# Editing a nanobody against a PadR domain protein

The target is the transcription regulator PadR N-terminal domain-containing protein from the Cyanobacteriota/Melainabacteria group.

Target sequence: MTELLILAILLNGEYTIYKIKQKIENNFSVFLSASFGSIHPAMKKLEKNGYISAKRKMSSGGQKSSTYSITIEGKEHFKKLMTSEINESPTYSNQLINIKMMLLDLLDENLRKNTINLIKKYYEIHLLTARELLETLKASSAKEKERNFFQITHLKNYTDNISRELNRIQGLS

Starting nanobody sequence: QVQLQESGGGLVQPGGSLRLSCAASGSIFFIRRMGWYRQPPGKQREWVATITALGSAKYADSVKGRFAISRDNAKNTVYLQMNDLKPEDTAVYYCNAERRRGSSWGQGTQVTVSS

Predicted complex (target, then binder):
């Protein structure tokens, strides 16, 4: 997820690690918290793999700084990450979907359609799983249903929300 | 808001070359495509070339093989290398930056191809 955001930011500029963190915060703070603890390892991995390059400069005070830019290989890796299947934990997958939705504008038409279809597939599977759990709870005895009132009510609202989001996403493709 | 600064126009002889530049600044994060349009004297503005942030380029048939669009992602700058220039390439060339809900335009740079 952090690697994807770093590549997206570098499609439209070259930046220091400080500015990359600032742009993640400014554009994605609703969906995730940016930290140097996550950004620094991701930057090192991207550089090792040749997806970004660094231009190192010594400041007038003798401090080392680096400005990063995306490579051709980095642009191809961005496309790969955007079009990869979503098969993670529910918490990570939902966060990743929000990030991918925010980045759809950067994709060419065919890649955008492909990415939307993968998100749609995830929601279709997720909705089925949630409906099965809801039906299990609704098949309980009257006393068990009374005891589980908030579980049943919450899952019903949750499945309704997934259904609405799936309908919205279908209108995009 | 996106600001576009064009440069590189001028007068050139037929068969000559020019390189146009367009630097983007401002709210640039979600720019989908950048490109060039031109308006020949007395004619409507016409599309010349576009390039995405991912490097996919497209060209009008009239300039294929003679013009090359490129993008420096780090500098947010697109270039139009114009080779084998002809008098019919004479126009005001406009830079364009497209987002999902609209475009920004530069002020234009004059290209004149004459003997």
């Amino acid at each position: 997820m952090t690697e994807l955001l770093i590549l997206a930011i570098l499609l439209n500029g070259e930046y220091t690690i400080y500015k990359i963190k600032q742009k993640i915060e400014n554009n994605f703070s609703v969906f995730l918290s940016a930290s140097f603890g996550s950004i620094h390892p991701a930057m090192k991995k991207l550089e090792k793999n040749g997806y970004i390059s660094a231009k190192r400069k010594m400041s007038s005070g003798g401090q080392k700084s680096s400005t990063y830019s995306i490579t051709i290989e980095g642009k191809e890796h961005f496309k790969k990450l955007m079009t990869s299947e979503i098969n993670e934990s529910p918490t990570y997958s939902n966060q990743l979907i929000n990030i991918k939705m925010m980045l759809l504008d950067l994709l060419d038409e065919n890649l955008r359609k492909n990415t939307i279809n993968l998100i749609k597939k995830y929601y279709e599977i997720h909705l089925l799983t949630a409906r099965e759990l809801l039906e299990t709870l609704k098949a309980s005895s009257a006393k068990e249903k009374e005891r589980n009132f908030f579980q049943i009510t919450h899952l019903k609202n949750y499945t309704d929300n997934i259904s609405r989001e799936l309908n919205r996403i279908q209108g995009l493709s | 808001q996106v600001q576009l600064q064009e440069s590189g126009g001028g007068l050139v002889q037929p068969g000559g070359s020019l390189r146009l530049s367009c630097a983007a600044s401002g709210s640039i994060f979600f720019i989908r495509r950048m490109g060039w349009y031109r308006q020949p004297p007395g004619k409507q503005r016409e599309w010349v070339a576009t390039i995405t942030a991912l490097g996919s380029a497209k060209y009008a048939d009239s300039v294929k093989g003679r013009f090359a669009i490129s993008r420096d992602n780090a500098k947010n700058t697109v270039y139009l290398q114009m080779n084998d220039l002809k008098p019919e390439d004479t126009a005001v060339y406009y830079c364009n930056a497209e987002r999902r809900r609209g475009s920004s335009w530069g002020q234009g740079t004059q290209v004149t191809v004459s003997s």

All structures and outcomes here are computed, not measured in experiments.

## Candidate 1: Leu54Arg

The binder's Leu54, in CDR2, rests against target Leu11, Phe78, Lys79 and Leu107. What verdict would you give Leu54Arg for predicted binding?

Prediction: Unfavourable; expected binding drops sharply. No reliable bound structure emerges. A positive charge probably suits neither this largely hydrophobic patch nor its lysine.

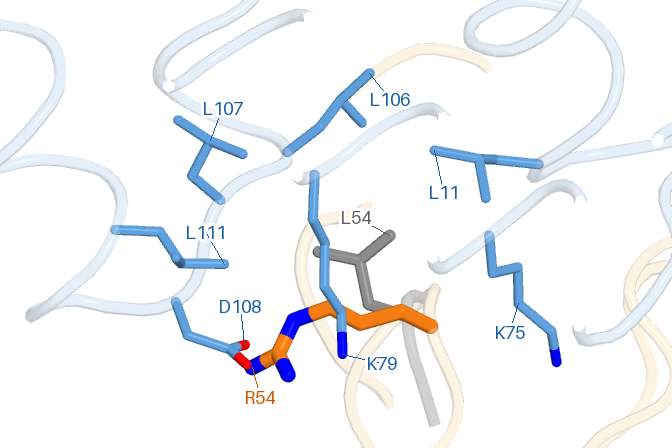
Leu54Arg overlaid on the earlier pose near target Leu11, Lys79 and Leu107, with the old side chain gray, the new one orange and target residues blue. The close-ups each come from a single predicted structure, whose polar contacts are dashed; a bond that most other predictions lack is treated as absent in the text.

## Candidate 2: Ala53Phe

Ala53 in CDR2 only grazes target Leu11, Asn12 and Lys75. Does Ala53Phe improve modelled binding, or is it a liability?

Prediction: It's a serious liability. The binder cannot be placed with confidence, which suggests too little room here for an aromatic ring.

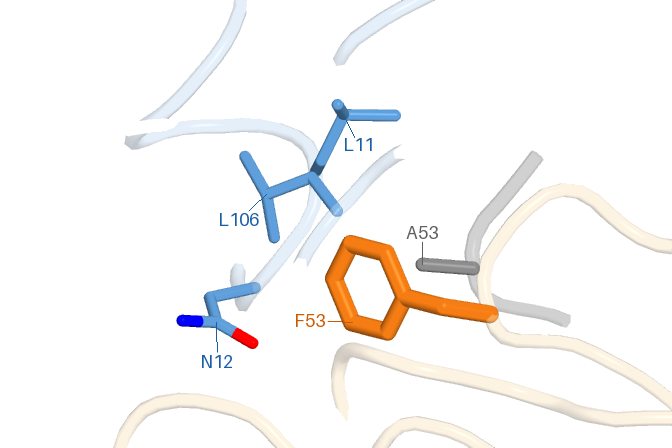
Ala53Phe beside target Leu11, Asn12 and Leu106.

## Candidate 3: Leu54Ala and Arg100Glu

Leu54Ala shortens the side chain facing target Leu11 and Phe78. Arg100Glu reverses the charge of a CDR3 residue lying against target Asp105. Would this variant hurt the binder's predicted grip?

Prediction: Yes, it is expected to weaken binding greatly. The pose is uncertain. Lost hydrophobic packing or repulsion from target Asp105 could be responsible.

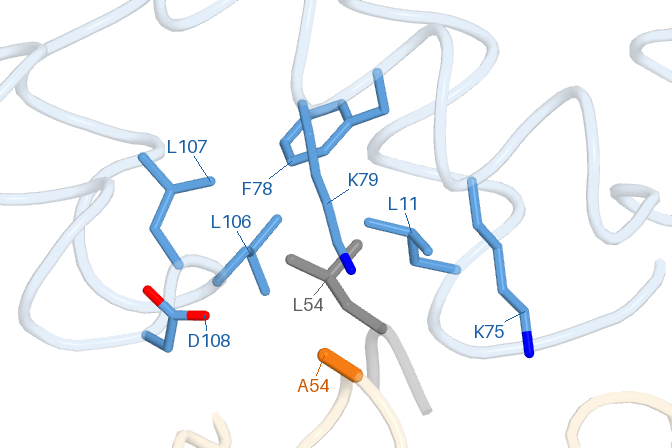
Leu54Ala with target Leu11, Phe78, Lys79 and Leu107.

## Candidate 4: Phe29Leu and Leu54Phe

Phe29 in CDR1 contacts target Ala8, Ile9, Asn27, Phe28 and Leu103, while the binder's Leu54 occupies the patch around target Phe78. How does the Phe29Leu, Leu54Phe variant compare in predicted affinity with the starting design, still the best design so far?

Prediction: It outperforms that design, and both edits carry forward. The binder's Leu29 keeps target Ile9, Asn27 and Phe28, plus a backbone hydrogen bond to Asn12. Its Phe54 trades target Leu107 for Lys75. The ring may cover this patch better, though neither edit can be credited alone.

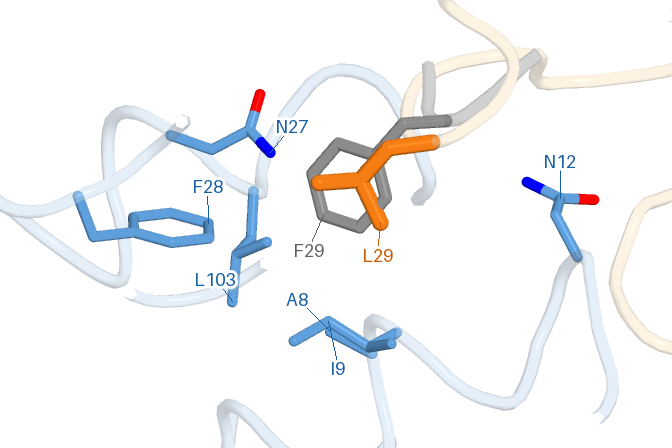
Phe29Leu among target Ile9, Asn12, Asn27 and Phe28.

## Candidate 5: Arg100Gly

The binder's Arg100 lies against target Asp105 and close to the positively charged target Arg112. Does Arg100Gly disrupt the modelled association?

Prediction: No, association is expected to improve, and the edit is kept. The glycine scarcely reaches target Asp105. The binder's Arg32 exchanges target Asp105 for Leu107, and its Leu29 leaves target Phe28. Shedding the arginine's charge or bulk probably outweighs the lost packing.

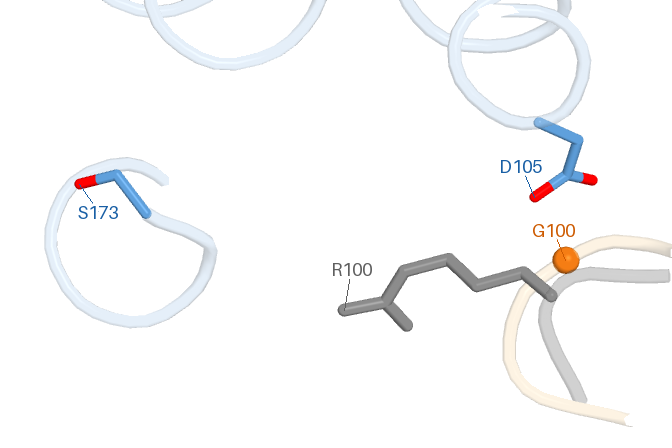
Arg100Gly near target Asp105 and Ser173.

## Candidate 6: Phe30Ile and Arg33Lys

In CDR1, Phe30 now meets target Phe28, Leu103 and Asp105, and Arg33 forms a salt bridge with target Asp108. True or false: the Phe30Ile, Arg33Lys variant would outperform the best design so far in computed binding.

Prediction: False, it would underperform by a wide margin. The binder's Ile30 merely brushes the target, and Lys33 makes no lasting contact. Both edits preserve chemical class, but the shorter side chains apparently lack the reach.

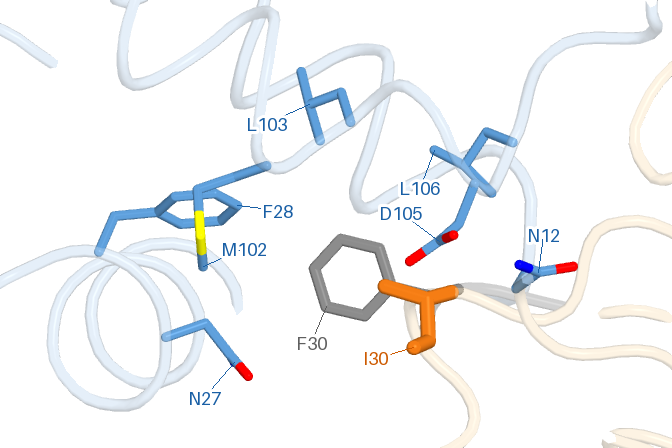
Phe30Ile with target Phe28, Leu103 and Asp105.

## Candidate 7: Thr52Tyr

Thr52 in CDR2 makes faint contact with target Asp108. How would you judge Thr52Tyr for predicted binding?

Prediction: Unfavourable; computed binding goes down. The tyrosine finds no steady partner, and the binder's Phe54 shifts from target Lys75 to Leu107. The extra bulk may unsettle the loop while adding nothing.

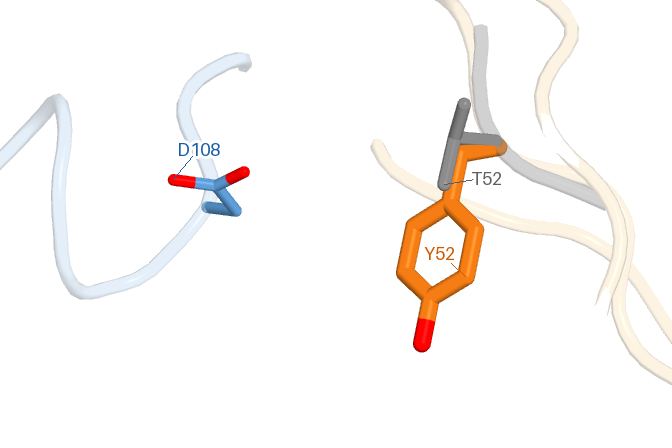
Thr52Tyr near target Asp108.

## Candidate 8: Thr52Ile and Arg101Tyr

Thr52Ile removes a binder hydroxyl near target Asp108. Arg101Tyr replaces a CDR3 residue with no consistent target contact. Is the pair an asset or a liability for modelled binding?

Prediction: It's a major liability. No dependable pose is found, and the sparse original contacts do not explain why.

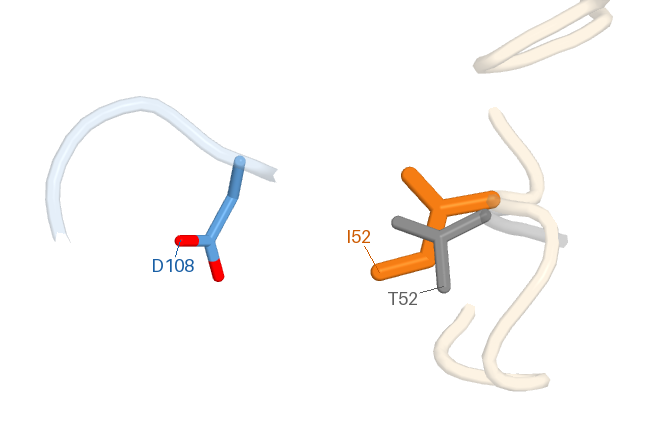
Thr52Ile beside target Asp108.

## Candidate 9: Leu29Tyr and Phe30Ile

The binder's Leu29 sits against target Ile9 and Asn27, and its Phe30 against target Phe28, Leu103 and Asp105. Would Leu29Tyr with Phe30Ile loosen the predicted grip?

Prediction: Yes, modelled binding is far weaker. The new contacts cannot be established. Phe30Ile also appears in candidate 6, hinting that this ring matters, although the tyrosine may share the blame.

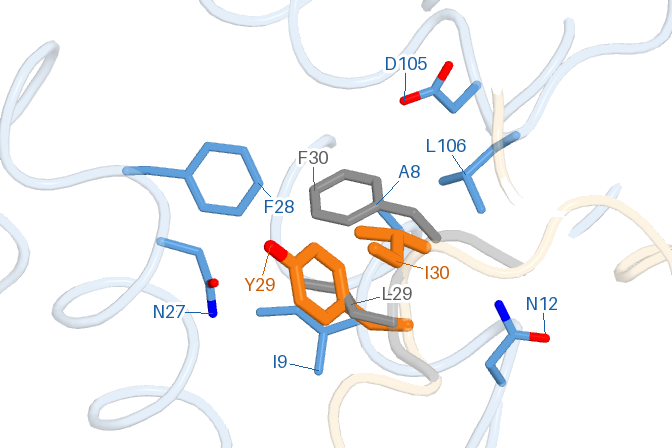
Leu29Tyr and Phe30Ile with target Ile9, Asn27, Phe28 and Asp105.

## Candidate 10: Leu29Asn and Ala53Thr

Leu29Asn makes the side chain facing target Ile9 and Asn27 polar. Ala53Thr enlarges one that skims target Leu11, Asn12 and Lys75. How does this variant's computed affinity compare with that of the best design so far?

Prediction: It falls far short. The binder's Asn29 hydrogen-bonds to target Lys23, and its Thr53 gains a backbone hydrogen bond with target Lys75. However, the leucine's packing disappears, as does the bond from framework Asn73 to the target's Leu11 backbone. New polar contacts apparently fail to repay these losses.

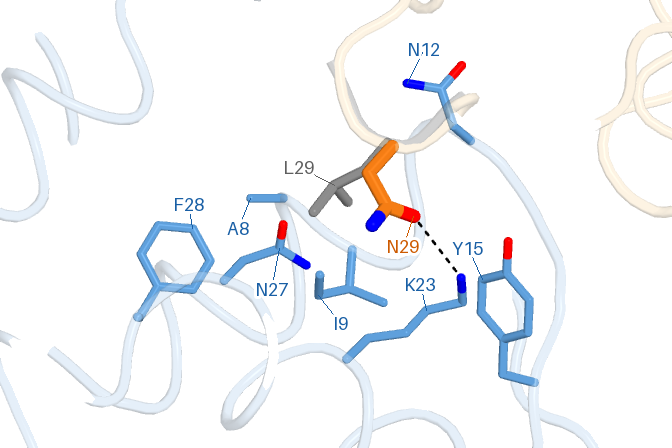
Leu29Asn among target Ile9, Lys23 and Asn27.

## Candidate 11: Phe30Tyr and Gly55Thr

Phe30Tyr adds a hydroxyl to the ring touching target Phe28, Leu103 and Asp105. Gly55Thr adds a CDR2 side chain where the binder just brushes target Lys75. Do these edits disrupt the predicted association?

Prediction: Yes, computed association weakens. The tyrosine loses target Phe28, while the threonine still hardly engages target Lys75. A hydroxyl may sit poorly among hydrophobic neighbours, or the branched threonine may strain the loop.

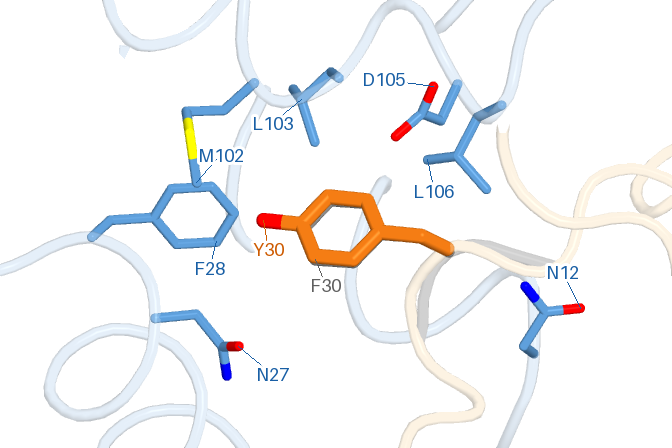
Phe30Tyr beside target Phe28, Leu103 and Asp105.

## Candidate 12: Arg32Gln and Gly100Met

Arg32 in CDR1 leans on target Leu106 and Leu107, near the like-charged Arg112. The binder's Gly100 grazes target Asp105. True or false: the Arg32Gln, Gly100Met variant would beat the best design so far in modelled binding.

Prediction: False, it would underperform. The glutamine hydrogen-bonds to the target's Leu107 backbone and the methionine meets target Asp105 and Arg112, but the binder's Phe30 loses target Asp105. Restoring bulk at position 100 may cost more than the new contacts provide.

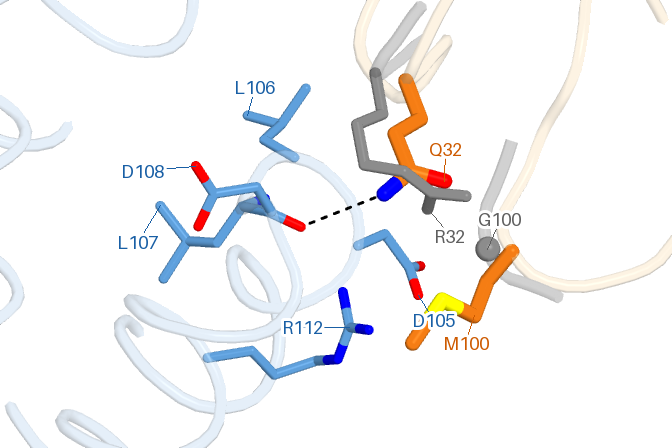
Arg32Gln and Gly100Met with target Asp105, Leu107 and Arg112.

## Candidate 13: Ala53Val and Gly55Asp

The binder's Ala53 and Gly55 both lightly touch target Lys75, and the alanine also skims target Leu11 and Asn12. What verdict would you give Ala53Val with Gly55Asp for predicted binding?

Prediction: Favourable; expected binding goes up, and both edits are kept. The valine settles against target Leu11, the aspartate forms a salt bridge with target Lys75, and the binder's Phe30 gains target Leu106. Together these seem to outweigh two lost framework hydrogen bonds, from Arg71 to target Asn12 and from Asn73 to the target's Leu11 backbone.

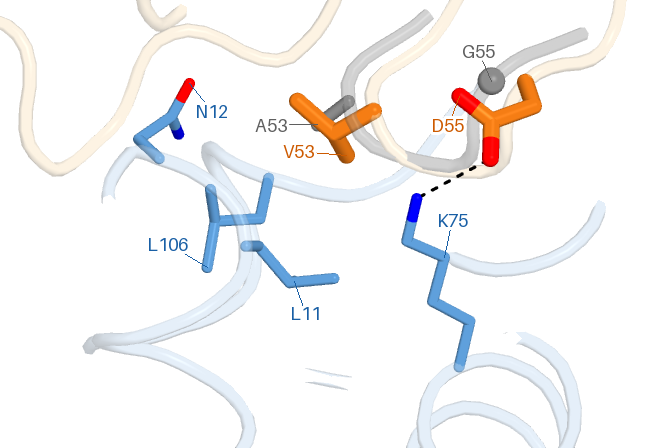
Ala53Val and Gly55Asp near target Leu11, Asn12 and Lys75.

## Candidate 14: Ile31Val and Arg32Ser

In CDR1, Ile31 makes a backbone hydrogen bond to target Asn12, and Arg32 rests on target Leu106 near Arg112. Does Ile31Val with Arg32Ser improve computed binding, or is it a liability?

Prediction: Neither; it's about neutral and is not adopted. The hydrogen bond and the contact from position 32 survive, plausibly because neither needs the longer side chain. Relief of charge repulsion may offset the binder's Phe30 losing target Asp105 and Leu106.

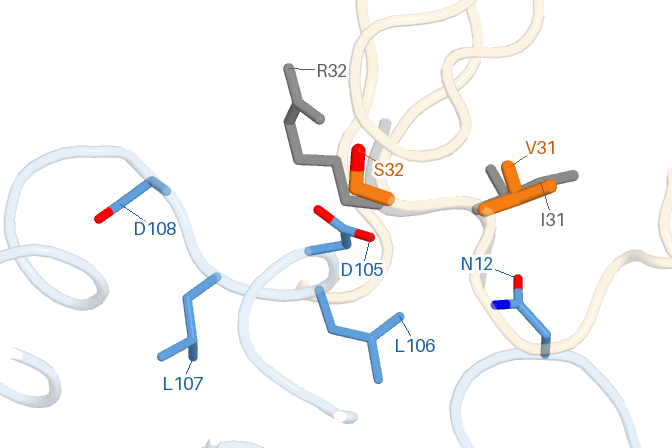
Ile31Val and Arg32Ser with target Asn12, Asp105 and Leu106.

## Candidate 15: Phe54Leu and Asp55Pro

The binder's Phe54 covers target Leu11, Phe78 and Lys79, and its Asp55 pairs with target Lys75. Would Phe54Leu with Asp55Pro hurt the modelled grip?

Prediction: Yes, binding is expected to weaken greatly. The leucine keeps the ring's partners and adds target Leu107, and the framework hydrogen bonds rearrange, but the proline cannot form the salt bridge. That loss, proline's rigid backbone or the missing ring could each contribute.

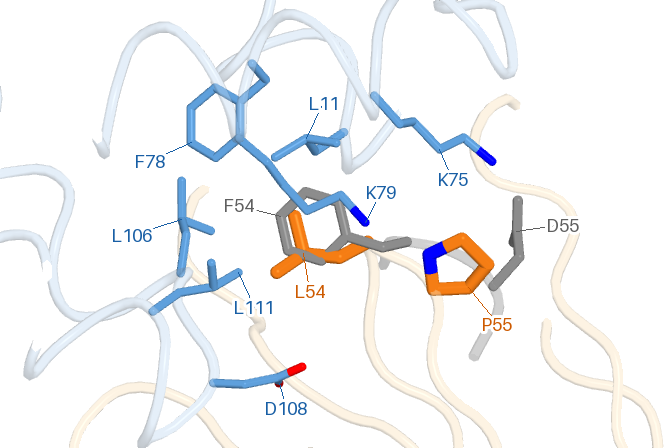
Phe54Leu and Asp55Pro beside target Leu11, Lys75, Phe78 and Lys79.

## Candidate 16: Arg32Tyr

Arg32Tyr swaps the binder's positive side chain, resting on target Leu106 near Arg112, for an uncharged ring. How does this variant compare with the best design so far in predicted affinity?

Prediction: It matches that design closely, and the arginine stays. The tyrosine spreads over target Leu106, Leu107 and Asp108, while the binder's Phe30 gives up target Asp105 and Leu106 for Met102. The gains and losses appear to cancel.

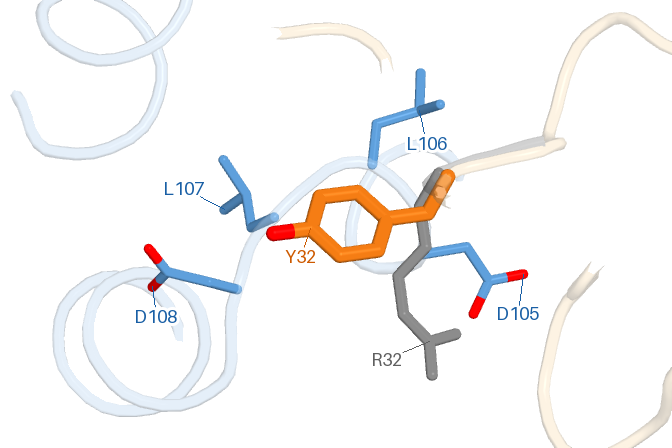
Arg32Tyr with target Leu106, Leu107 and Asp108.

## Candidate 17: Val53Arg and Gly100Arg

The binder's Val53 sits against target Leu11, and its Gly100 scarcely meets target Asp105. Does Val53Arg with Gly100Arg disrupt the computed association?

Prediction: Yes, modelled association is severely disrupted. There is no trustworthy pose. Arginine is probably too large at position 53 and poorly placed near target Lys75, and the other edit reverses the helpful change of candidate 5.

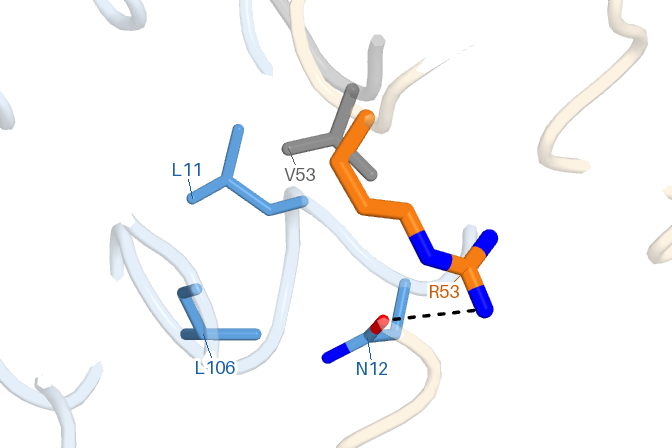
Val53Arg near target Leu11, Asn12 and Leu106.

## Candidate 18: Leu29Ser and Gly100Tyr

Leu29Ser shrinks the side chain contacting target Ile9 and Asn27. Gly100Tyr adds a ring where the binder only brushes target Asp105. True or false: this variant would outperform the best design so far in predicted binding.

Prediction: False, it would fall far behind. Its placement is unreliable. Lost hydrophobic packing in CDR1 and added bulk in CDR3 are both plausible causes.

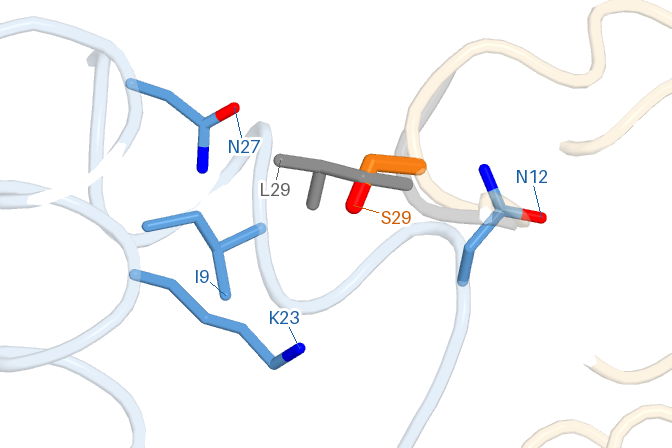
Leu29Ser overlaid on the earlier pose, with target Ile9, Asn12 and Asn27.

## What this target wants from a binder

The best design overall is candidate 13, which carries Phe29Leu, Ala53Val, Leu54Phe, Gly55Asp and Arg100Gly. It is predicted to bind far better than the starting nanobody, with a confidently modelled interface.

Final sequence: QVQLQESGGGLVQPGGSLRLSCAASGSILFIRRMGWYRQPPGKQREWVATITVFDSAKYADSVKGRFAISRDNAKNTVYLQMNDLKPEDTAVYYCNAERGRGSSWGQGTQVTVSS

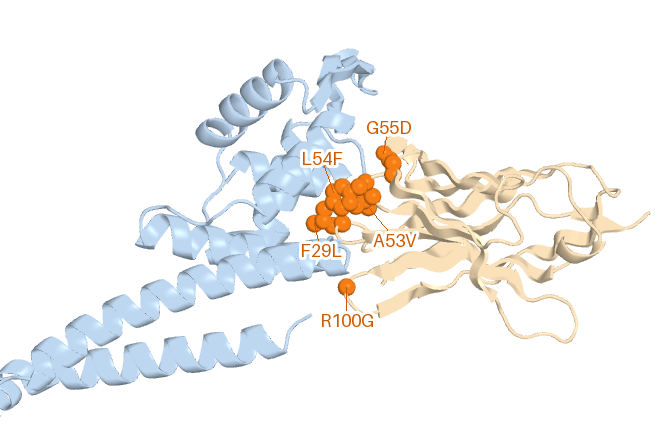
The whole final complex, with the target pale blue, the binder pale orange and side chains that differ from the start as orange spheres.

In CDR2, the predictions favour a modest hydrophobic residue at 53 against target Leu11, phenylalanine at 54 against target Leu11, Phe78 and Lys79, and aspartate at 55 opposite target Lys75. In CDR1, they favour leucine at 29 against target Ile9 and Asn27, and phenylalanine at 30 against target Phe28, Asp105 and Leu106. Most of these preferences are inferred from paired edits.

Binder residues 28, 29 and 31 make backbone hydrogen bonds to target Asn12, while framework Arg71, Asn73 and Ala74 engage the target from Leu10 to Glu14. Binder position 32 appears fairly tolerant, and position 100 does best as glycine.

The predictions argue against large side chains at binder positions 52, 53 and 100, arginine at 54, polar residues at 29, and giving up the phenylalanine at 30 or the salt bridge at 55.